Client: My target is a bacterial FMN reductase (NADPH), with this sequence: MTTPLKVVAVVGSMSRPSKTRALVDLVIETMGDVEQVDARVIEIVDLVPGLAGALDRDHVDAATADALNAVENADIVIAASPVFRGSYTGMFKHFFDLVDQYALANTPVILAATGGSDRHALVLDQALRPLFAFFQAWTAPVGIYLSAGDFDGTTILNPEVFERIDMAVKDVLPVARLLADHTSVSA

The starting design is a 68-residue minibinder: MSEEEKEEILELFEELMEELWEIAKELLEFIRENVSDSEERKELEDKVHEEYKKLMREIFKAKRKVRR

Computed backbone of the complex, before any changes:
């Protein structure tokens, strides 16, 4: 008897089609091969009208408030952004500026990024990991970075990526299941 | 099954995946070089992408069973 794990992905892409969205979709599909998951993908580009001008949580629109709540109540977060100017996108950061600072404590997080070349792979450890360390999240040891050569269009072809996704998923799911079952028993 | 046998089988899966990647690249290249109509070309590329992803996911499902 298992309740589906709530998986919420945040995709920082500012345009479509999105390689970063395709990466997130494959991570979610891989999770679904192993566990019962209930997944939601939040594309920041869809939130920008109600997010961009909001300086605090009380002034976001209903869609953005709903997205923030979903992230804060997730069993697993997938935090994914293309590399913009050496980091995650600005609107990705702005979204997380509005997440309650205690809501992600101990939450399992998979870090993911896409860039034009392999030289940007350090964005995982230089930008993404410190952000989620602030939240006291449990970030999976294996992060996922893809460069343009790993894709054809928005389709992932490189088998090493499939293996890396499998590793990240294997690290995160047992922890997420343990935490979710503990909370359920306490209730 | 012995751990040596598991490793041999997993290596065969990895070789298969590399071969599939090479075939997909060759097929996509052939489509791009030989199909002049852009709408038809996109349809064929989309089919290759869809089938490739499906095959890779099935291969990984099988690999997980071996690792258990």
């Amino acid at each position: 008897m298992t309740t589906p794990l709530k998986v919420v992905a945040v995709v920082g892409s500012m345009s479509r089609p999105s390689k970063t969205r395709a990466l997130v979709d494959l991570v979610i599909e891989t999770m679904g091969d192993v566990e019962q998951v209930d997944a939601r993908v939040i594309e920041i580009v869809d939130l920008v009208p109600g997010l961009a001008g909001a300086l605090d949580r009380d002034h976001v629109d209903a869609a953005t408030a709903d997205a923030l709540n979903a992230v804060e109540n997730a069993d697993i977060v997938i935090a994914a952004s293309p590399v913009f100017r050496g980091s995650y996108t600005g609107m990705f950061k702005h979204f997380f500026d509005l997440v309650d600072q205690y809501a992600l404590a101990n939450t399992p997080v998979i870090l993911a990024a896409t860039g034009g070349s392999d030289r940007h792979a350090l964005v995982l450890d230089q930008a993404l990991r410190p952000l989620f360390a602030f939240f006291q999240a449990w970030t999976a040891p294996v992060g996922i970075y893809l460069s343009a050569g790993d894709f054809d269009g928005t389709t992932i072809l490189n088998p090493e990526v499939f293996e890396r996704i499998d590793m990240a998923v294997k690290d995160v799911l047992p922890v997420a299941r343990l935490l979710a079952d503990h909370t359920s028993v306490s209730a | 099954m012995s751990e040596e046998e598991k490793e041999e089988i997993l290596e065969l899966f990895e070789e298969l995946m590399e071969e599939l990647w090479e075939i997909a690249k060759e097929l996509l290249e052939f489509i791009r070089e030989n199909v002049s109509d852009s709408e038809e070309r996109k349809e064929l590329e989309d089919k290759v992408h869809e089938e490739y992803k499906k095959l890779m996911r099935e291969i990984f499902k099988a690999k997980r069973k071996v690792r258990r």

How does it sit?

Consultant: Every structure and binding outcome here is computed, not measured. The binder lays two helices against an acidic surface. On its first helix, M17 and W21 cover the target's L157 to P159 stretch, while L28 and R32 meet target D152. On the second, H49 and Y52 hydrogen-bond to the same target loop, M56 and F60 lie against target F162, and lysines and arginines pair with target E29, D33, E163 and D166. We compare each mutant with the template, meaning the best design so far.

Client: What does K63G do to the binder?

Consultant: Predicted affinity is far lower. K63 forms a salt bridge with target E163, whereas the mutant cannot be placed reliably on the target. Glycine removes that side chain and also tends to destabilize helices, so the cause may be the backbone rather than the charge.

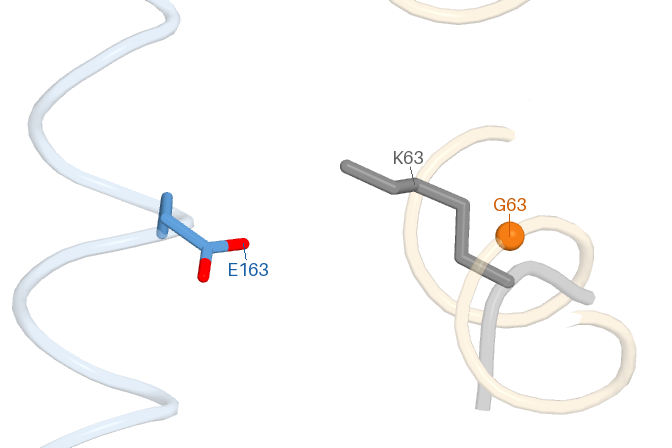
K63G is shown by target E163, with the old side chain gray, the new one orange and target residues blue, as in all the close-ups. Only one of the repeated predictions is pictured each time, with dashes for its possible hydrogen bonds; the text follows the consensus of the predictions, so the two can differ.

Client: How about W21L, H49T and K61N together?

Consultant: The calculation strongly disfavors them. In the template, W21 covers target L157, N158 and P159, H49 hydrogen-bonds to target D152 and T155, and K61 pairs with target D33. The shorter replacements may fall short of these partners, but no dependable binding mode emerges and no single swap can be blamed.

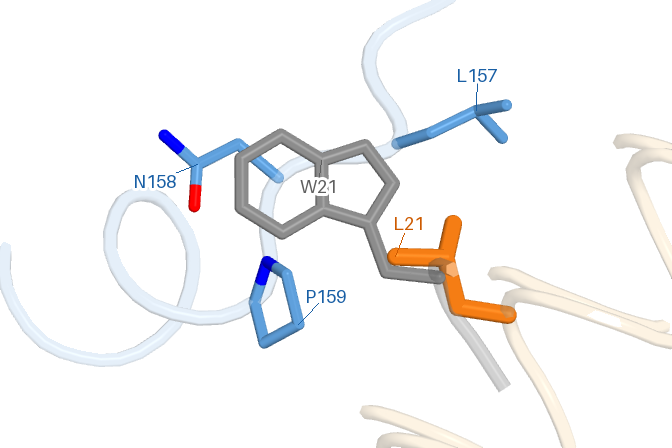
W21L is shown with target L157, N158 and P159.

Client: And R64T?

Consultant: It ranks about the same, so the template stays. R64 bridges to target D33 and D166 and rests against V34, while threonine only grazes D166. Those salt bridges appear dispensable, perhaps because binder R57, K61 and R67 serve the same acids.

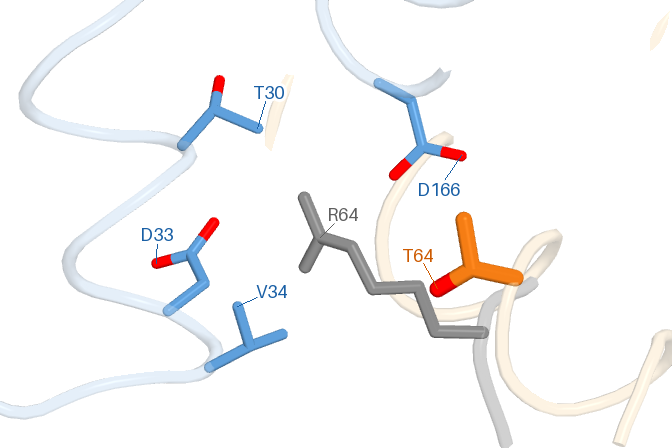
R64T is shown with target T30, D33, V34 and D166.

Client: Suppose we combine R32K, R57I and F60Y?

Consultant: That is predicted to diminish binding sharply. R32 normally pairs with target D152, R57 with E29 and D33, and F60 lies across F162, E163 and D166. The swaps shorten one positive side chain, remove another charge and add a hydroxyl to the ring. With the mutant's placement uncertain, their effects cannot be separated.

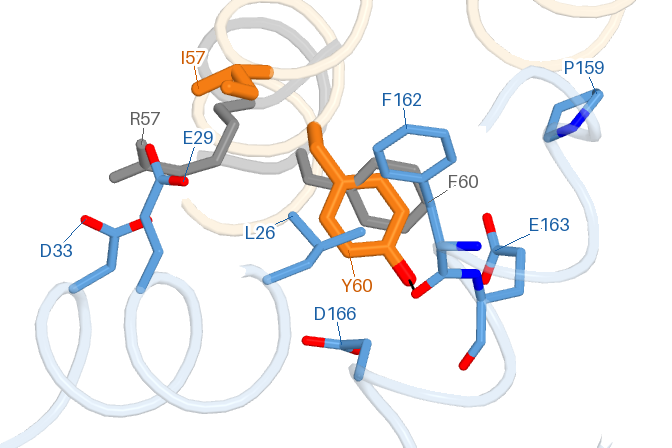
F60Y and R57I are shown with target L26, E29, D33, P159, F162, E163 and D166.

Client: What about F60Y with L28E and Y52F?

Consultant: This mutant ranks far lower, and no convincing complex is found. L28E puts a negative charge where leucine touches target D152, which could be repulsive. Y52F removes the hydroxyl that presumably makes the hydrogen bond to the target's L157 backbone. F60Y appears in both of these triple mutants, but that does not isolate its effect.

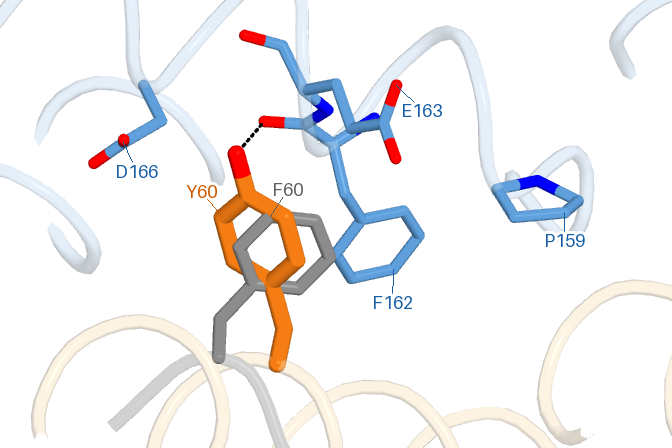
F60Y is shown with target P159, F162, E163 and D166.

Client: R32M on its own?

Consultant: Predicted affinity is much lower. Methionine is long but uncharged, so it cannot keep the salt bridge to target D152, and the model no longer settles on a trustworthy arrangement. I infer that this ion pair helps anchor the binder.

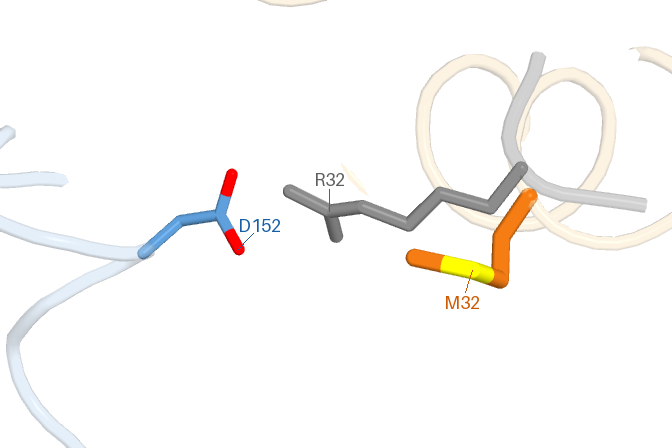
R32M is shown with target D152.

Client: What happens with L28R, Y52T and R64Y?

Consultant: They are heavily disfavored by the calculation, again without a reliable placement. Arginine replaces the leucine beside target D152, threonine is probably too short to reach the L157 backbone, and tyrosine gives up the salt bridges to D33 and D166. Losing those bridges is tolerated in R64T, so I suspect the other swaps or tyrosine's bulk.

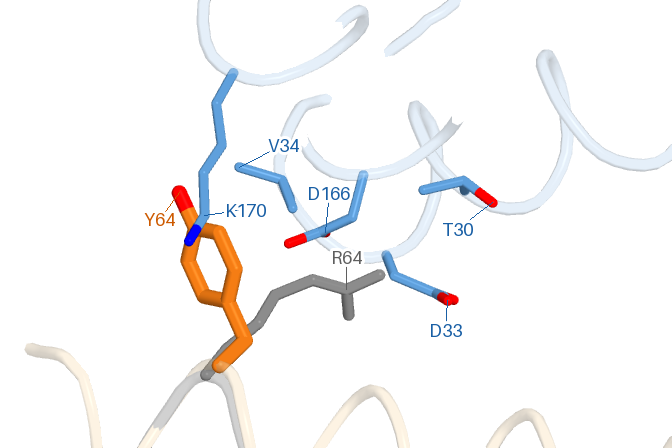
R64Y, laid onto the earlier design's pose, is shown with target T30, D33, V34, D166 and K170.

Client: How does E18T fare?

Consultant: Predicted affinity is essentially unchanged, and we keep the template. E18 only brushes target P159, and threonine makes no lasting contact. Binder R57 picks up a contact with target L26, to no evident benefit. Position 18 looks peripheral.

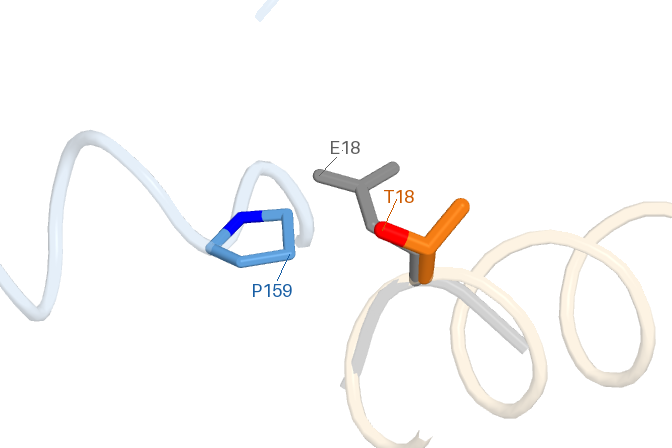
E18T is shown with target P159.

Client: And Y52L?

Consultant: It ranks lower. Tyrosine both lies against target L157 and hydrogen-bonds to its backbone, while leucine hardly reaches it and has no hydroxyl. A new contact between binder M17 and target F162 does not compensate. The site seems to suit a long side chain with a polar tip.

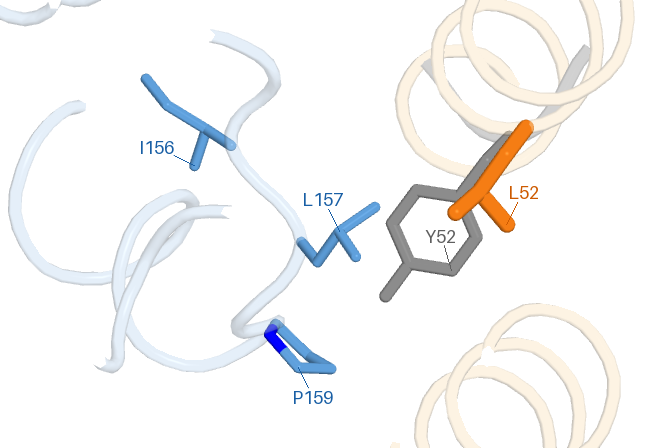
Y52L is shown with target I156, L157 and P159.

Client: What of E14R?

Consultant: It is predicted to boost binding, and this mutant becomes the template. Neither residue makes a persistent contact with the target, so contacts do not explain the gain. Turning a negative charge positive near an acidic surface may improve longer-range attraction.

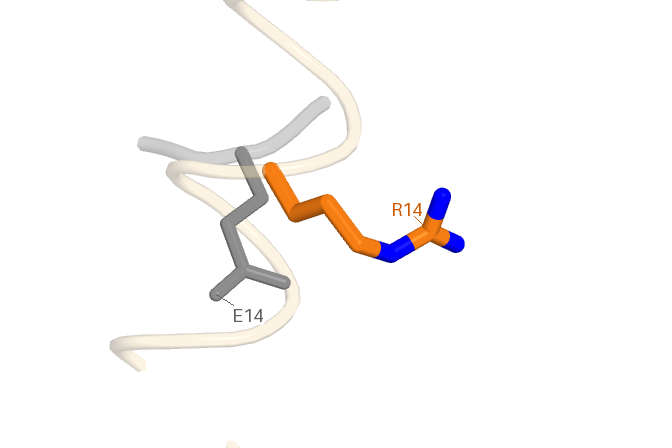
E14R is shown with no target residue close enough to draw.

Client: With that in place, what does F60M do?

Consultant: Predicted affinity is higher, so M60 joins R14 in the template. Methionine touches the same target residues as phenylalanine, namely F162, E163 and D166, while binder M56 loses its contact with target P159. A flexible chain may fit this helix surface better than a rigid ring, though the contacts alone do not show why.

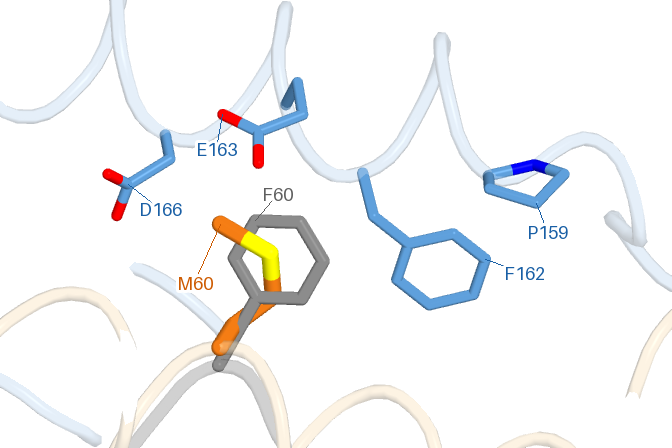
F60M is shown with target P159, F162, E163 and D166.

Client: And M56S?

Consultant: The calculation disfavors it by a wide margin. Serine still touches target F162, but a small polar group probably covers that ring much less well than methionine. Binder M17 and Y52 gain contacts with F162, while K53 loses its salt bridge to target E29 and M60 loses touch with E163, suggesting that the interface shifts around the gap.

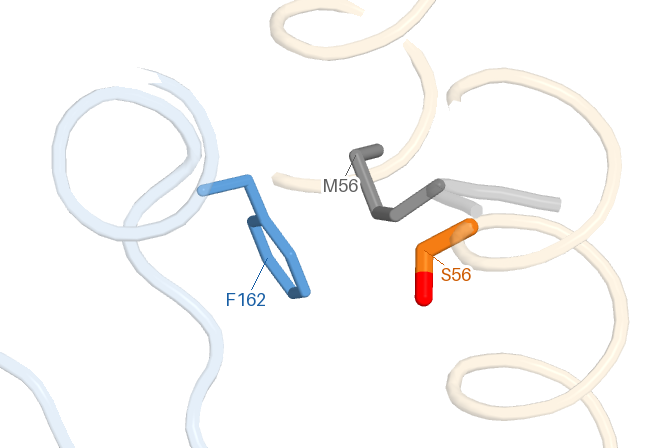
M56S is shown with target F162.

Client: What if we make W21Q?

Consultant: The ranking is about level, and the template stands. Glutamine gives up tryptophan's contact with target N158 but keeps L157 and P159, adding a hydrogen bond to the L157 backbone. That bond may offset the lost surface. Elsewhere, binder Y52 and K53 gain contacts with target F162 and L26 respectively, and L28 leaves D152.

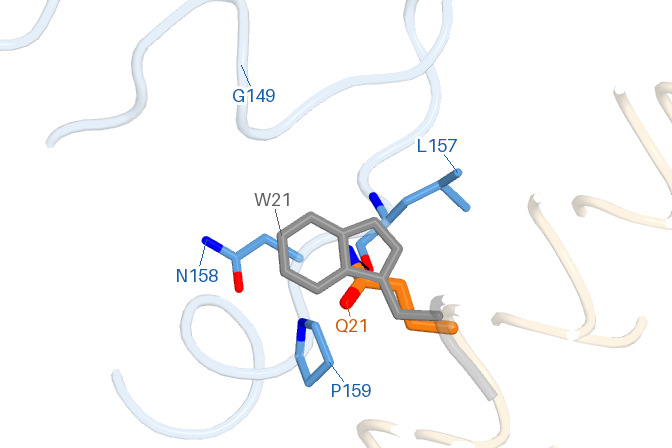
W21Q is shown with target G149, L157, N158 and P159.

Client: How does L28W compare?

Consultant: It ranks much lower. Leucine sits against target D152, whereas tryptophan lies against L157 instead. The large ring may crowd the loop that binder R32, H49 and Y52 hold, and an added contact between binder R64 and target D166 does not make up for it.

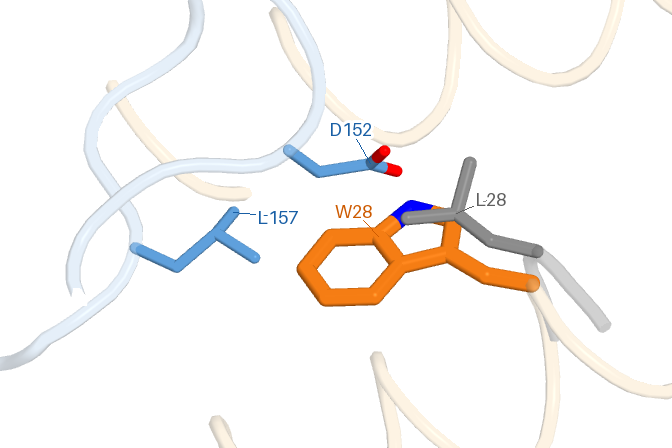
L28W is shown with target D152 and L157.

Client: What about M17A, K53H and K63M together?

Consultant: The calculation favors this mutant, which becomes the template. A17 still touches target P159, H53 replaces a salt bridge to E29 with a hydrogen bond, and M63 rests against E163 without an ion pair. Binder R14 now forms a salt bridge to E163 and M56 regains P159, although M60 and K61 stop resting against D166 and D33 respectively. Alanine may make room and R14 may take over from K63, but no swap can be credited alone. The result does suggest that K63G's problem is glycine more than lost charge.

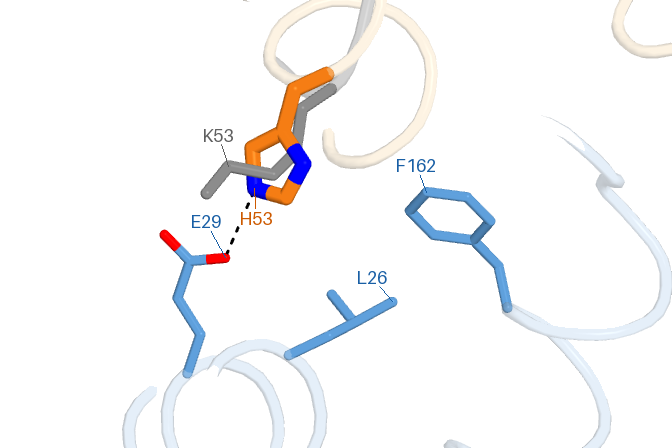
K53H is shown with target L26, E29 and F162.

Client: And L28A?

Consultant: That is predicted to diminish binding, so the template is retained. Alanine makes only glancing contact with target D152, and binder H49 settling against that residue does not compensate. Taken with L28W, this suggests the space suits a medium-sized side chain.

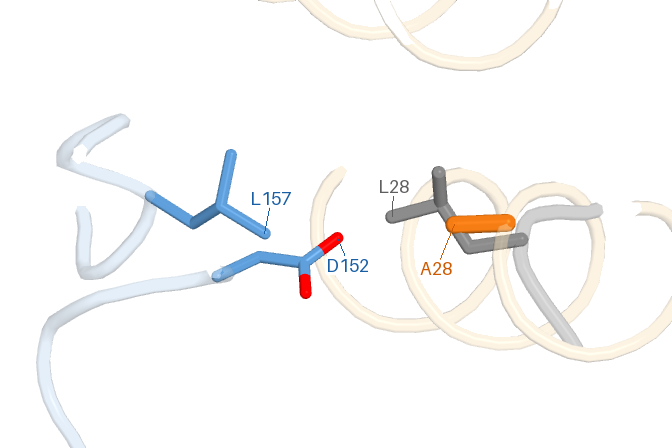
L28A is shown with target D152 and L157.

Client: Which design comes out best overall?

Consultant: The one carrying E14R, M17A, K53H, F60M and K63M. It ranks far higher than the start, and its interface is predicted with confidence. Its sequence is: MSEEEKEEILELFRELAEELWEIAKELLEFIRENVSDSEERKELEDKVHEEYHKLMREIMKAMRKVRR

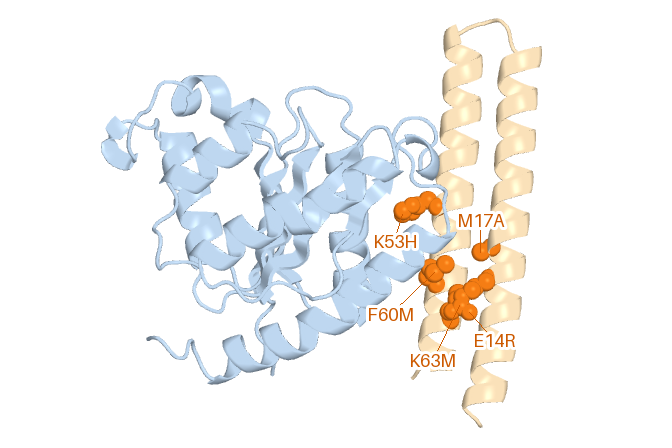
The final complex is shown with the target pale blue, the binder pale orange and the side chains that differ from the start as orange spheres.

Client: So what does this target want from a binder?

Consultant: The predictions favor a close fit to the target loop from D152 to L157, with arginine at binder position 32 for D152, leucine at 28 beside it, and tyrosine at 52 for the L157 backbone. Over target F162 they favor flexible nonpolar side chains, with methionine at both 56 and 60. Around the acidic rim they favor arginine over glutamate at 14, and the combination of A17, H53 and M63. H49 and R57 keep their polar contacts, though neither is tested alone.

There is latitude at 18 and 64, which accept threonine, and at 21, which accepts glutamine. The predictions argue against glycine at 63, losing the charge at 32, shrinking 52 or 56, and making 28 much larger or smaller.